The starting design was a nanobody modelled against a PqqD family protein from Clostridia, lying across the target's strands and neighbouring loops. Nothing here was measured in an experiment; the structures and binding effects are all computed predictions.

The nanobody began as: QVQLVESGGGLVQPGGSLRLSCAASGFKGEVLLTAWFRQAPGKEREGVSWLFTEDDEATYVDSVKDRFTISRHNANNTVYLQMNMLKPEDTAIYYCAALEWSDDGDYDYYYNYWGQGTQVTVSS

The target was: MKLKDTYISHESDGEQVLVDTSCEFSGVIRNNSTSAFIVELLRHDTTLDEIADAMFEKYDAPRDRLRADAEAVIEKLRSVGAIEE

Predicted complex (target, then binder):
């Protein structure tokens, strides 16, 4: 899975804003730094477990919690149609 | 009431230039970004350019990069789209849209306000 190439990001003050240039999603997604990290991993084809492993190397938290957090971010992106499977 | 009014559209020859204006009034909160969209006949509406108001950073779709410039003039609350080296494929109705800041956290925000559009026609 990966983020669709039509999504572009703008980063300022530790926040990320995603916009869909195709206008299939007529809105924006605001991400904190953790969600932004996950989004950047999604620029290339990847899996939930690969994302969880990358988060586990970066954050001091249980891996199962990090995996659940990553899954929630991915499901939000899917709900607006932002993910290519 | 919030109003967005586009102007500056018209007929121009290929290679010509136009400057679109989006005059805004009536906002109660802070505007997060202003965007330009366009819709050609028989096609889906597509994004063109975005201006983020916090830092005045601009983003463009690849098809207009280096030809179009989005900018803002705070004194008159107007966002501009300078369109240079216009091509027939740029023919469309151009809409400005704005997203107002909300305190609702990290959830997605939809463009709250849209203008009525201004026609741009590029033909020989």

Numbering runs sequentially along each chain, without an antibody scheme. The binder's CDR2 covered target Ile8, His10, Val17 and Val19, its framework met target Thr21 and Cys23, and its CDR3 followed the target from Phe25 to Arg30. Each mutant carried one swap in the binder and was compared with the template, the best design up to that point.

We began in CDR2 with p.Trp50His, where the tryptophan lay against target Ile8, Val19 and Thr21. In this mutant, predicted binding was preserved, and the template stayed. Histidine kept only Val19, but the pose shifted: binder Phe52 reached target Ile8 and Val19, and binder Thr59 reached Thr21, perhaps compensating for the smaller ring.

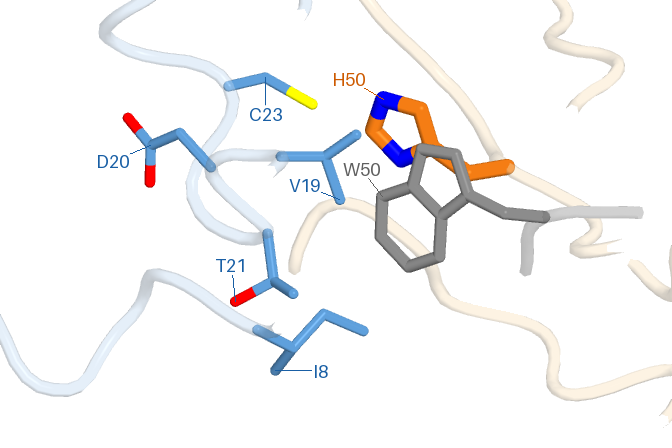
The p.Trp50His swap near target Ile8, Val19 and Thr21, with the old side chain gray, the new one orange and target residues blue. Dashes in these pictures mark polar contacts in a single prediction; the text counts only contacts that most of the models share.

In CDR3, p.Trp101Tyr replaced a ring resting on target Arg30. It was worth a look, because it didn't move predicted binding, and the template stayed. Tyrosine only grazed the arginine, suggesting that this packing contributed little.

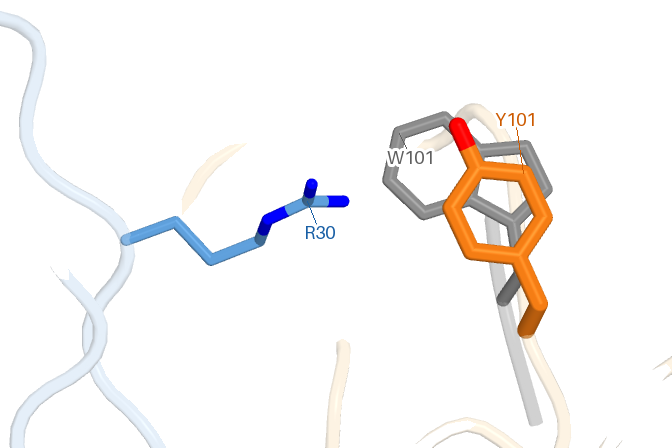
The p.Trp101Tyr swap beside target Arg30.

Binder Tyr109 made a backbone-to-backbone hydrogen bond with target Val28. Within CDR3, the p.Tyr109Met change did not appreciably alter computed affinity and was not kept. Methionine retained that bond and packed against Val28, as one might expect when the main chain does the work.

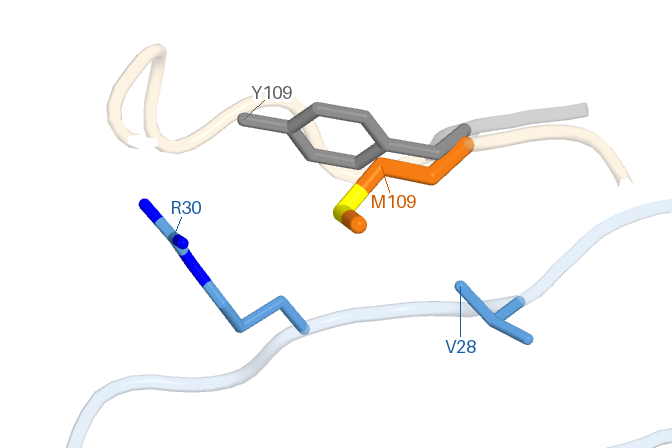
The p.Tyr109Met swap near target Val28 and Arg30.

The p.Asp108Pro variant replaced a CDR3 aspartate that scarcely reached target Val28. Its predicted binding was judged far better, and it became the template. Proline settled against target Phe25 and Val80, while binder Tyr107 gained contact with target Ile29 and binder Tyr111 formed a backbone bond with target Ser26. A nonpolar ring probably suited this hydrophobic patch better than a charge, and may also have steadied the loop.

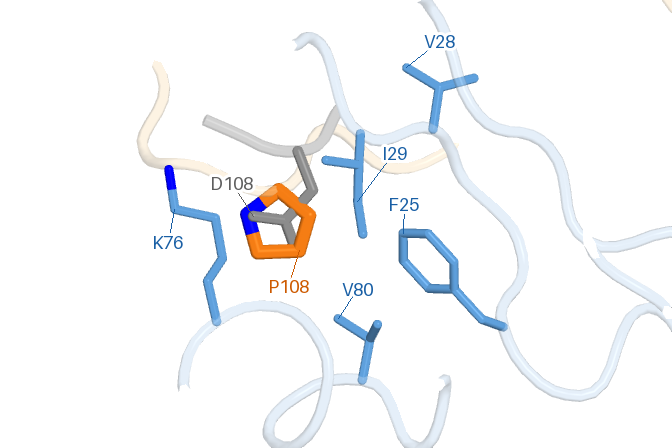
The p.Asp108Pro swap with target Phe25, Val28 and Val80.

Let's talk about p.Tyr111His, at the CDR3 residue that made that Ser26 bond and lay over target Ser26 and Gly27. It hurt predicted binding badly and was dropped. No reliable pose emerged, so we can only infer that histidine lacked something tyrosine supplied, perhaps its reach.

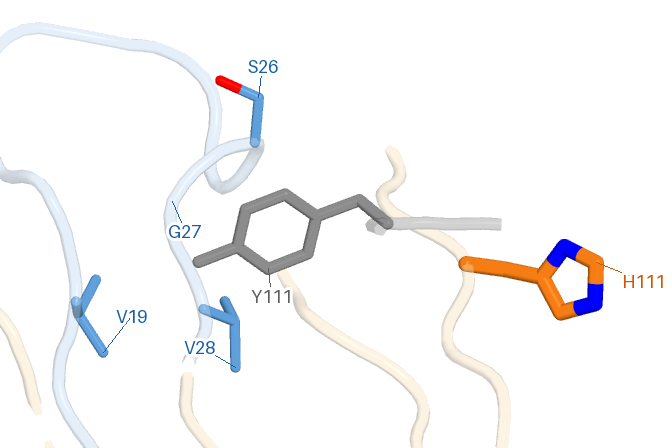
The p.Tyr111His swap near target Ser26 and Gly27.

Back in CDR2, p.Phe52Tyr added a hydroxyl to a ring touching target His10 and Val17. The mutant showed enhanced binding in the model and became the template. Tyrosine touched the same residues, and binder Thr59 lost target Ile8, so the contacts don't explain the gain.

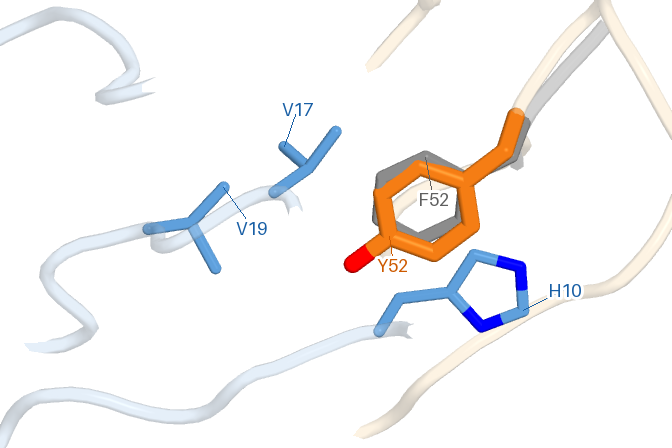
The p.Phe52Tyr swap against target His10 and Val17.

In CDR1, p.Leu32Phe enlarged a side chain that leaned on target Arg30. This swap left predicted binding about where it was, and was not kept. Phenylalanine held Arg30 and also reached target Val17, so there was apparently room for a ring but little reward.

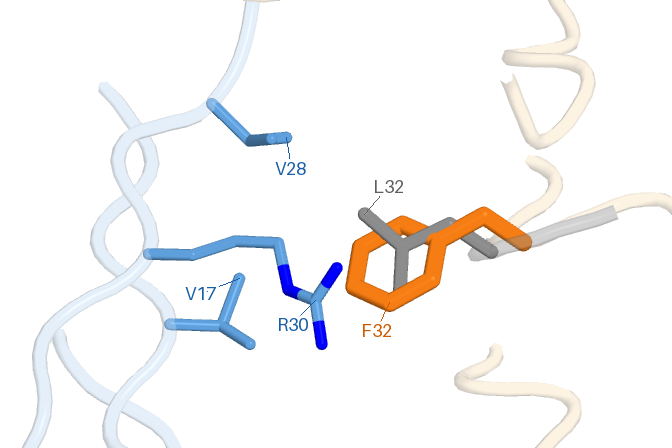
The p.Leu32Phe swap near target Val17 and Arg30.

With p.Trp50Gly, the CDR2 side chain covering target Ile8, Val19 and Thr21 was removed altogether. The change sharply decreased computed affinity and was discarded. The complex had no dependable pose. Since histidine had been tolerated, this largely hydrophobic surface probably needed some bulk over it, though not necessarily tryptophan.

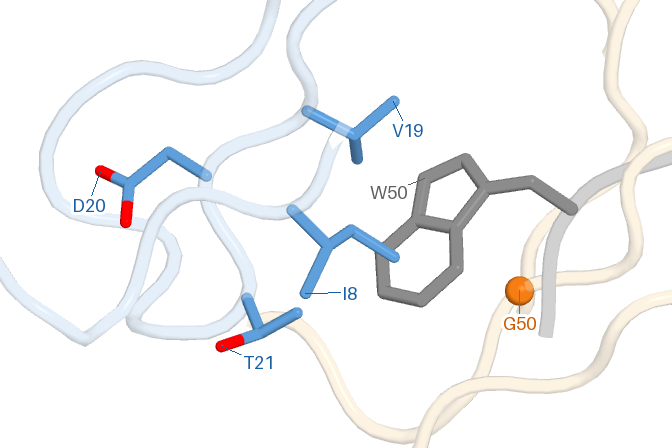
The p.Trp50Gly swap with target Ile8, Val19 and Thr21.

The p.Tyr111Phe variant took only the hydroxyl from the ring over target Ser26 and Gly27. Set against the template, its predicted binding was judged far worse, and tyrosine stayed. The packing and the backbone bond to Ser26 both survived, leaving no explanation in the contacts. With histidine also faring poorly, the inference is that ring and hydroxyl mattered together.

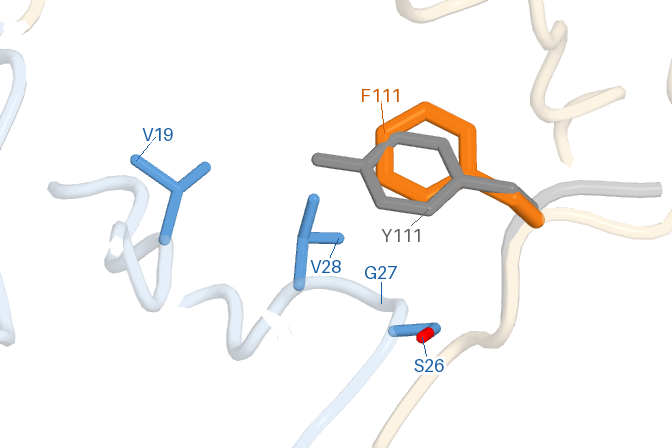
The p.Tyr111Phe swap over target Ser26 and Gly27.

Let's turn to p.Tyr52Ala, which cut back the CDR2 ring on target His10 and Val17. It greatly hurt predicted binding and was dropped. The model found no convincing pose, presumably because a methyl group could not cover the strand surface that either aromatic residue had covered.

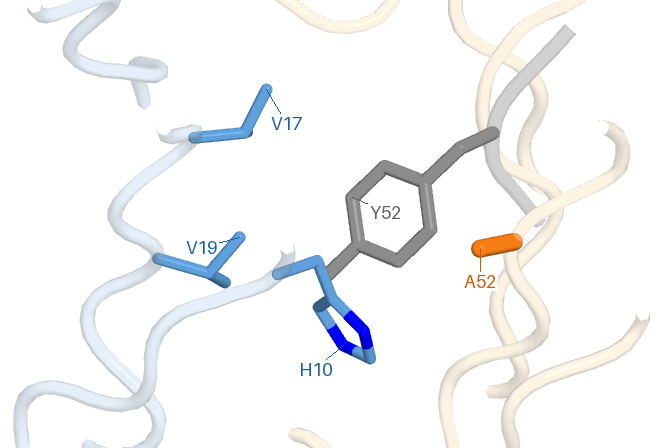
The p.Tyr52Ala swap near target His10 and Val17.

Next came p.Tyr110Leu, at a CDR3 residue touching target Phe25. In this mutant, computed binding was essentially preserved, and the template stood. Leucine still met Phe25, while binder Tyr107 gained packing on target Val80 and a hydrogen bond to the backbone of target Lys76. Hydrophobic contact seemed sufficient here, without an aromatic ring.

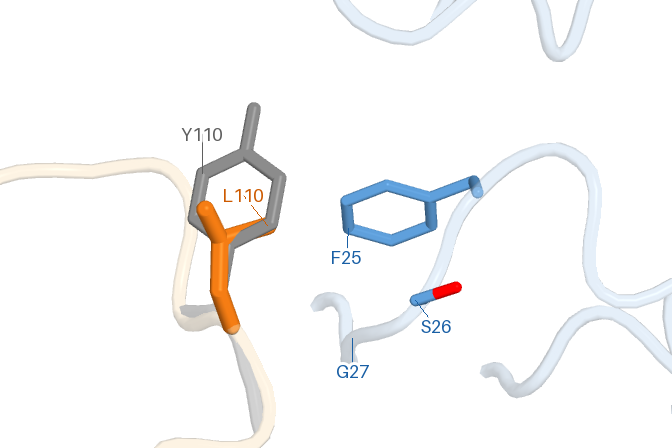
The p.Tyr110Leu swap beside target Phe25.

In CDR1, p.Leu33Phe replaced a leucine seated on target Val28. It deserved a look, because it severely impaired predicted binding, and it was not kept. Phenylalanine touched target Val17 as well as Val28, but binder Leu32 lost target Arg30 and binder Tyr109 lost its packing on Val28. The larger ring may have pushed its neighbours out of place.

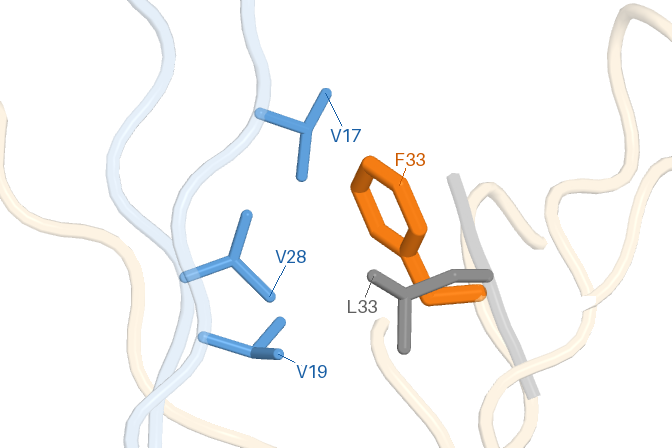
The p.Leu33Phe swap with target Val17, Val19 and Val28.

Binder Tyr107 rested against target Ile29 and Lys76. Within CDR3, the p.Tyr107Gly change increased predicted affinity, giving a new template. Glycine formed a backbone-to-backbone hydrogen bond with target Arg30, which also gained a bond from binder Ser102 and packing from binder Asp106. Some contacts elsewhere were lost, including binder Trp50 on target Ile8, but removing the side chain probably let the loop draw closer to the strand.

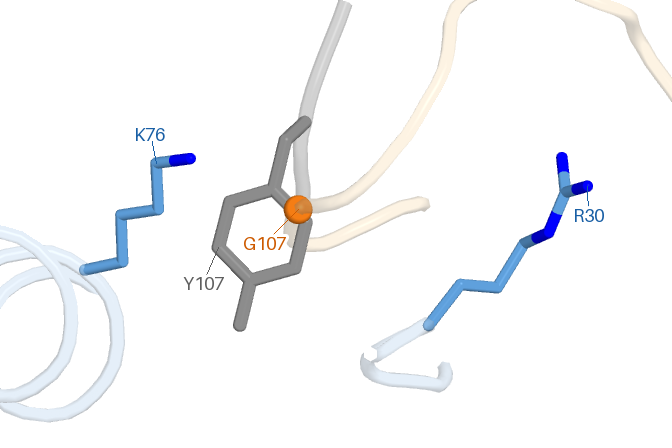
The p.Tyr107Gly swap near target Arg30 and Lys76, with the old binder laid onto the new pose.

The p.Asp106His variant altered a CDR3 aspartate that touched target Arg30, Asn31 and Asn32 and hydrogen-bonded to Asn32. Its computed binding was judged worse, so aspartate stayed. Histidine kept the packing and bonded to target Glu15, but the Asn32 bonds disappeared, as did the one from binder Ser102 to target Arg30. A small carboxylate likely fitted this polar spot better.

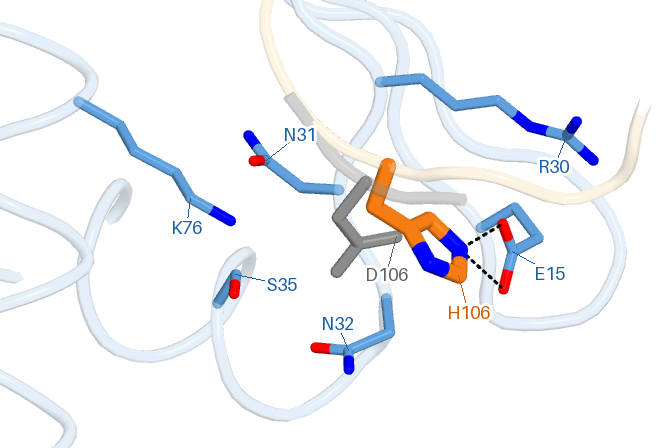
The p.Asp106His swap among target Glu15, Arg30, Asn31 and Asn32.

Let's talk about p.Leu33Phe again, now on the template carrying Gly107, where the leucine still touched target Val28. It hurt predicted binding greatly and was dropped. The ring spread across target Val17, Val19 and Val28, while binder Asp55 lost its bond to target His10 and binder Asp106 lost target Arg30. Again, extra bulk seemed to disturb contacts elsewhere.

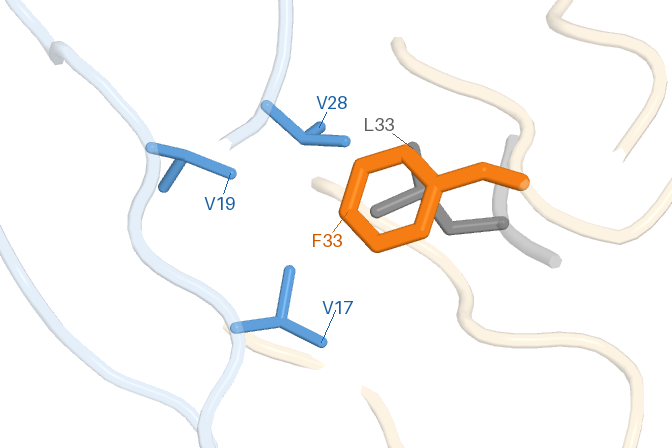
The p.Leu33Phe swap on the Gly107 template, near target Val17, Val19 and Val28.

With p.Gly107Thr, a side chain returned to the CDR3 position whose backbone paired with target Arg30. The mutant had diminished binding in the model, and glycine stayed. Threonine bonded to the backbone of target Val28 and Arg30 and touched Ile29 and Lys76, yet the backbone pairing went, along with the Arg30 contacts of binder Ser102 and Asp106. Like tyrosine, it may have obstructed the closer fit.

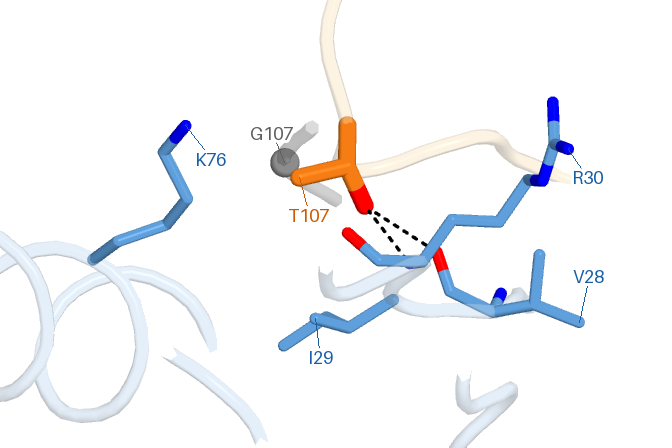
The p.Gly107Thr swap with target Val28, Ile29, Arg30 and Lys76.

In CDR1, p.Leu33Ser put a small polar residue in place of the leucine on target Val28. The swap impaired predicted binding and was not kept. Serine made no lasting contact with the target, and binder Leu32 lost target Arg30. Taken with phenylalanine, this suggested a need for a hydrophobic side chain of medium size.

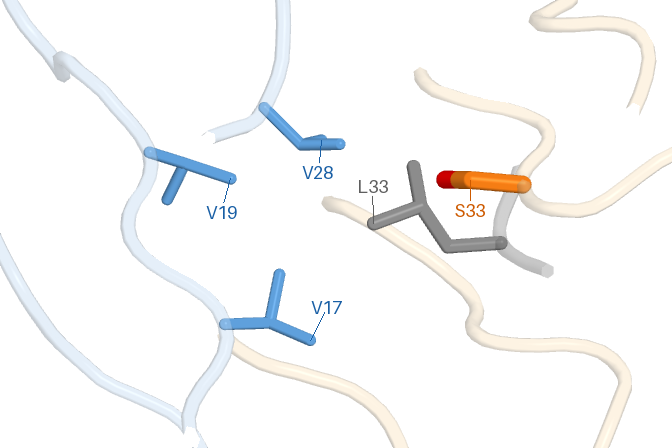
The p.Leu33Ser swap near target Val17, Val19 and Val28.

The best design overall carried p.Asp108Pro, p.Phe52Tyr and p.Tyr107Gly. It was predicted to bind far better than the starting nanobody, with a confidently modelled interface.

Its sequence was: QVQLVESGGGLVQPGGSLRLSCAASGFKGEVLLTAWFRQAPGKEREGVSWLYTEDDEATYVDSVKDRFTISRHNANNTVYLQMNMLKPEDTAIYYCAALEWSDDGDGPYYYNYWGQGTQVTVSS

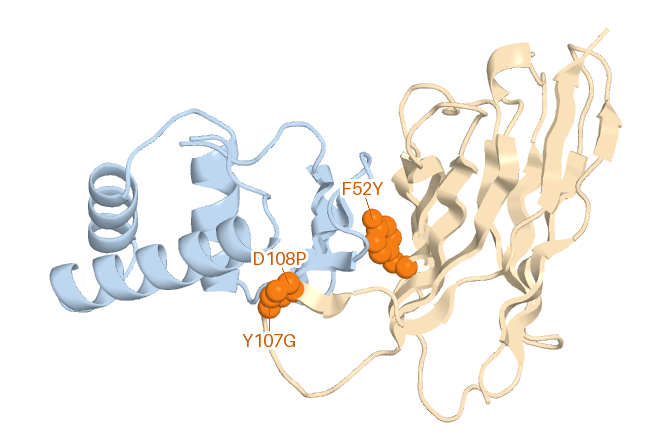
The final complex, with the target pale blue, the binder pale orange and the side chains that differ from the start as orange spheres.

So what did this target want? The predictions favored a CDR3 whose backbone paired with target Ser26, Val28 and Arg30. In the binder, that went with glycine at 107 for a close approach, proline at 108 against target Phe25 and Val80, aspartate at 106 beside target Asn32, and tyrosine at 111 over target Ser26 and Gly27. On the neighbouring surface, they favored a ring at binder position 50 over target Val19, tyrosine at 52 on target His10 and Val17, and leucine at 33 on target Val28. Binder positions 32, 101, 109 and 110 each tolerated the alternative tried.

The predictions argued against stripping the rings from binder positions 50 and 52, replacing Tyr111 even with phenylalanine, enlarging or shrinking Leu33, and putting bulkier residues at 106 or 107. Touching more of the target was not enough when it came at the expense of the surrounding fit.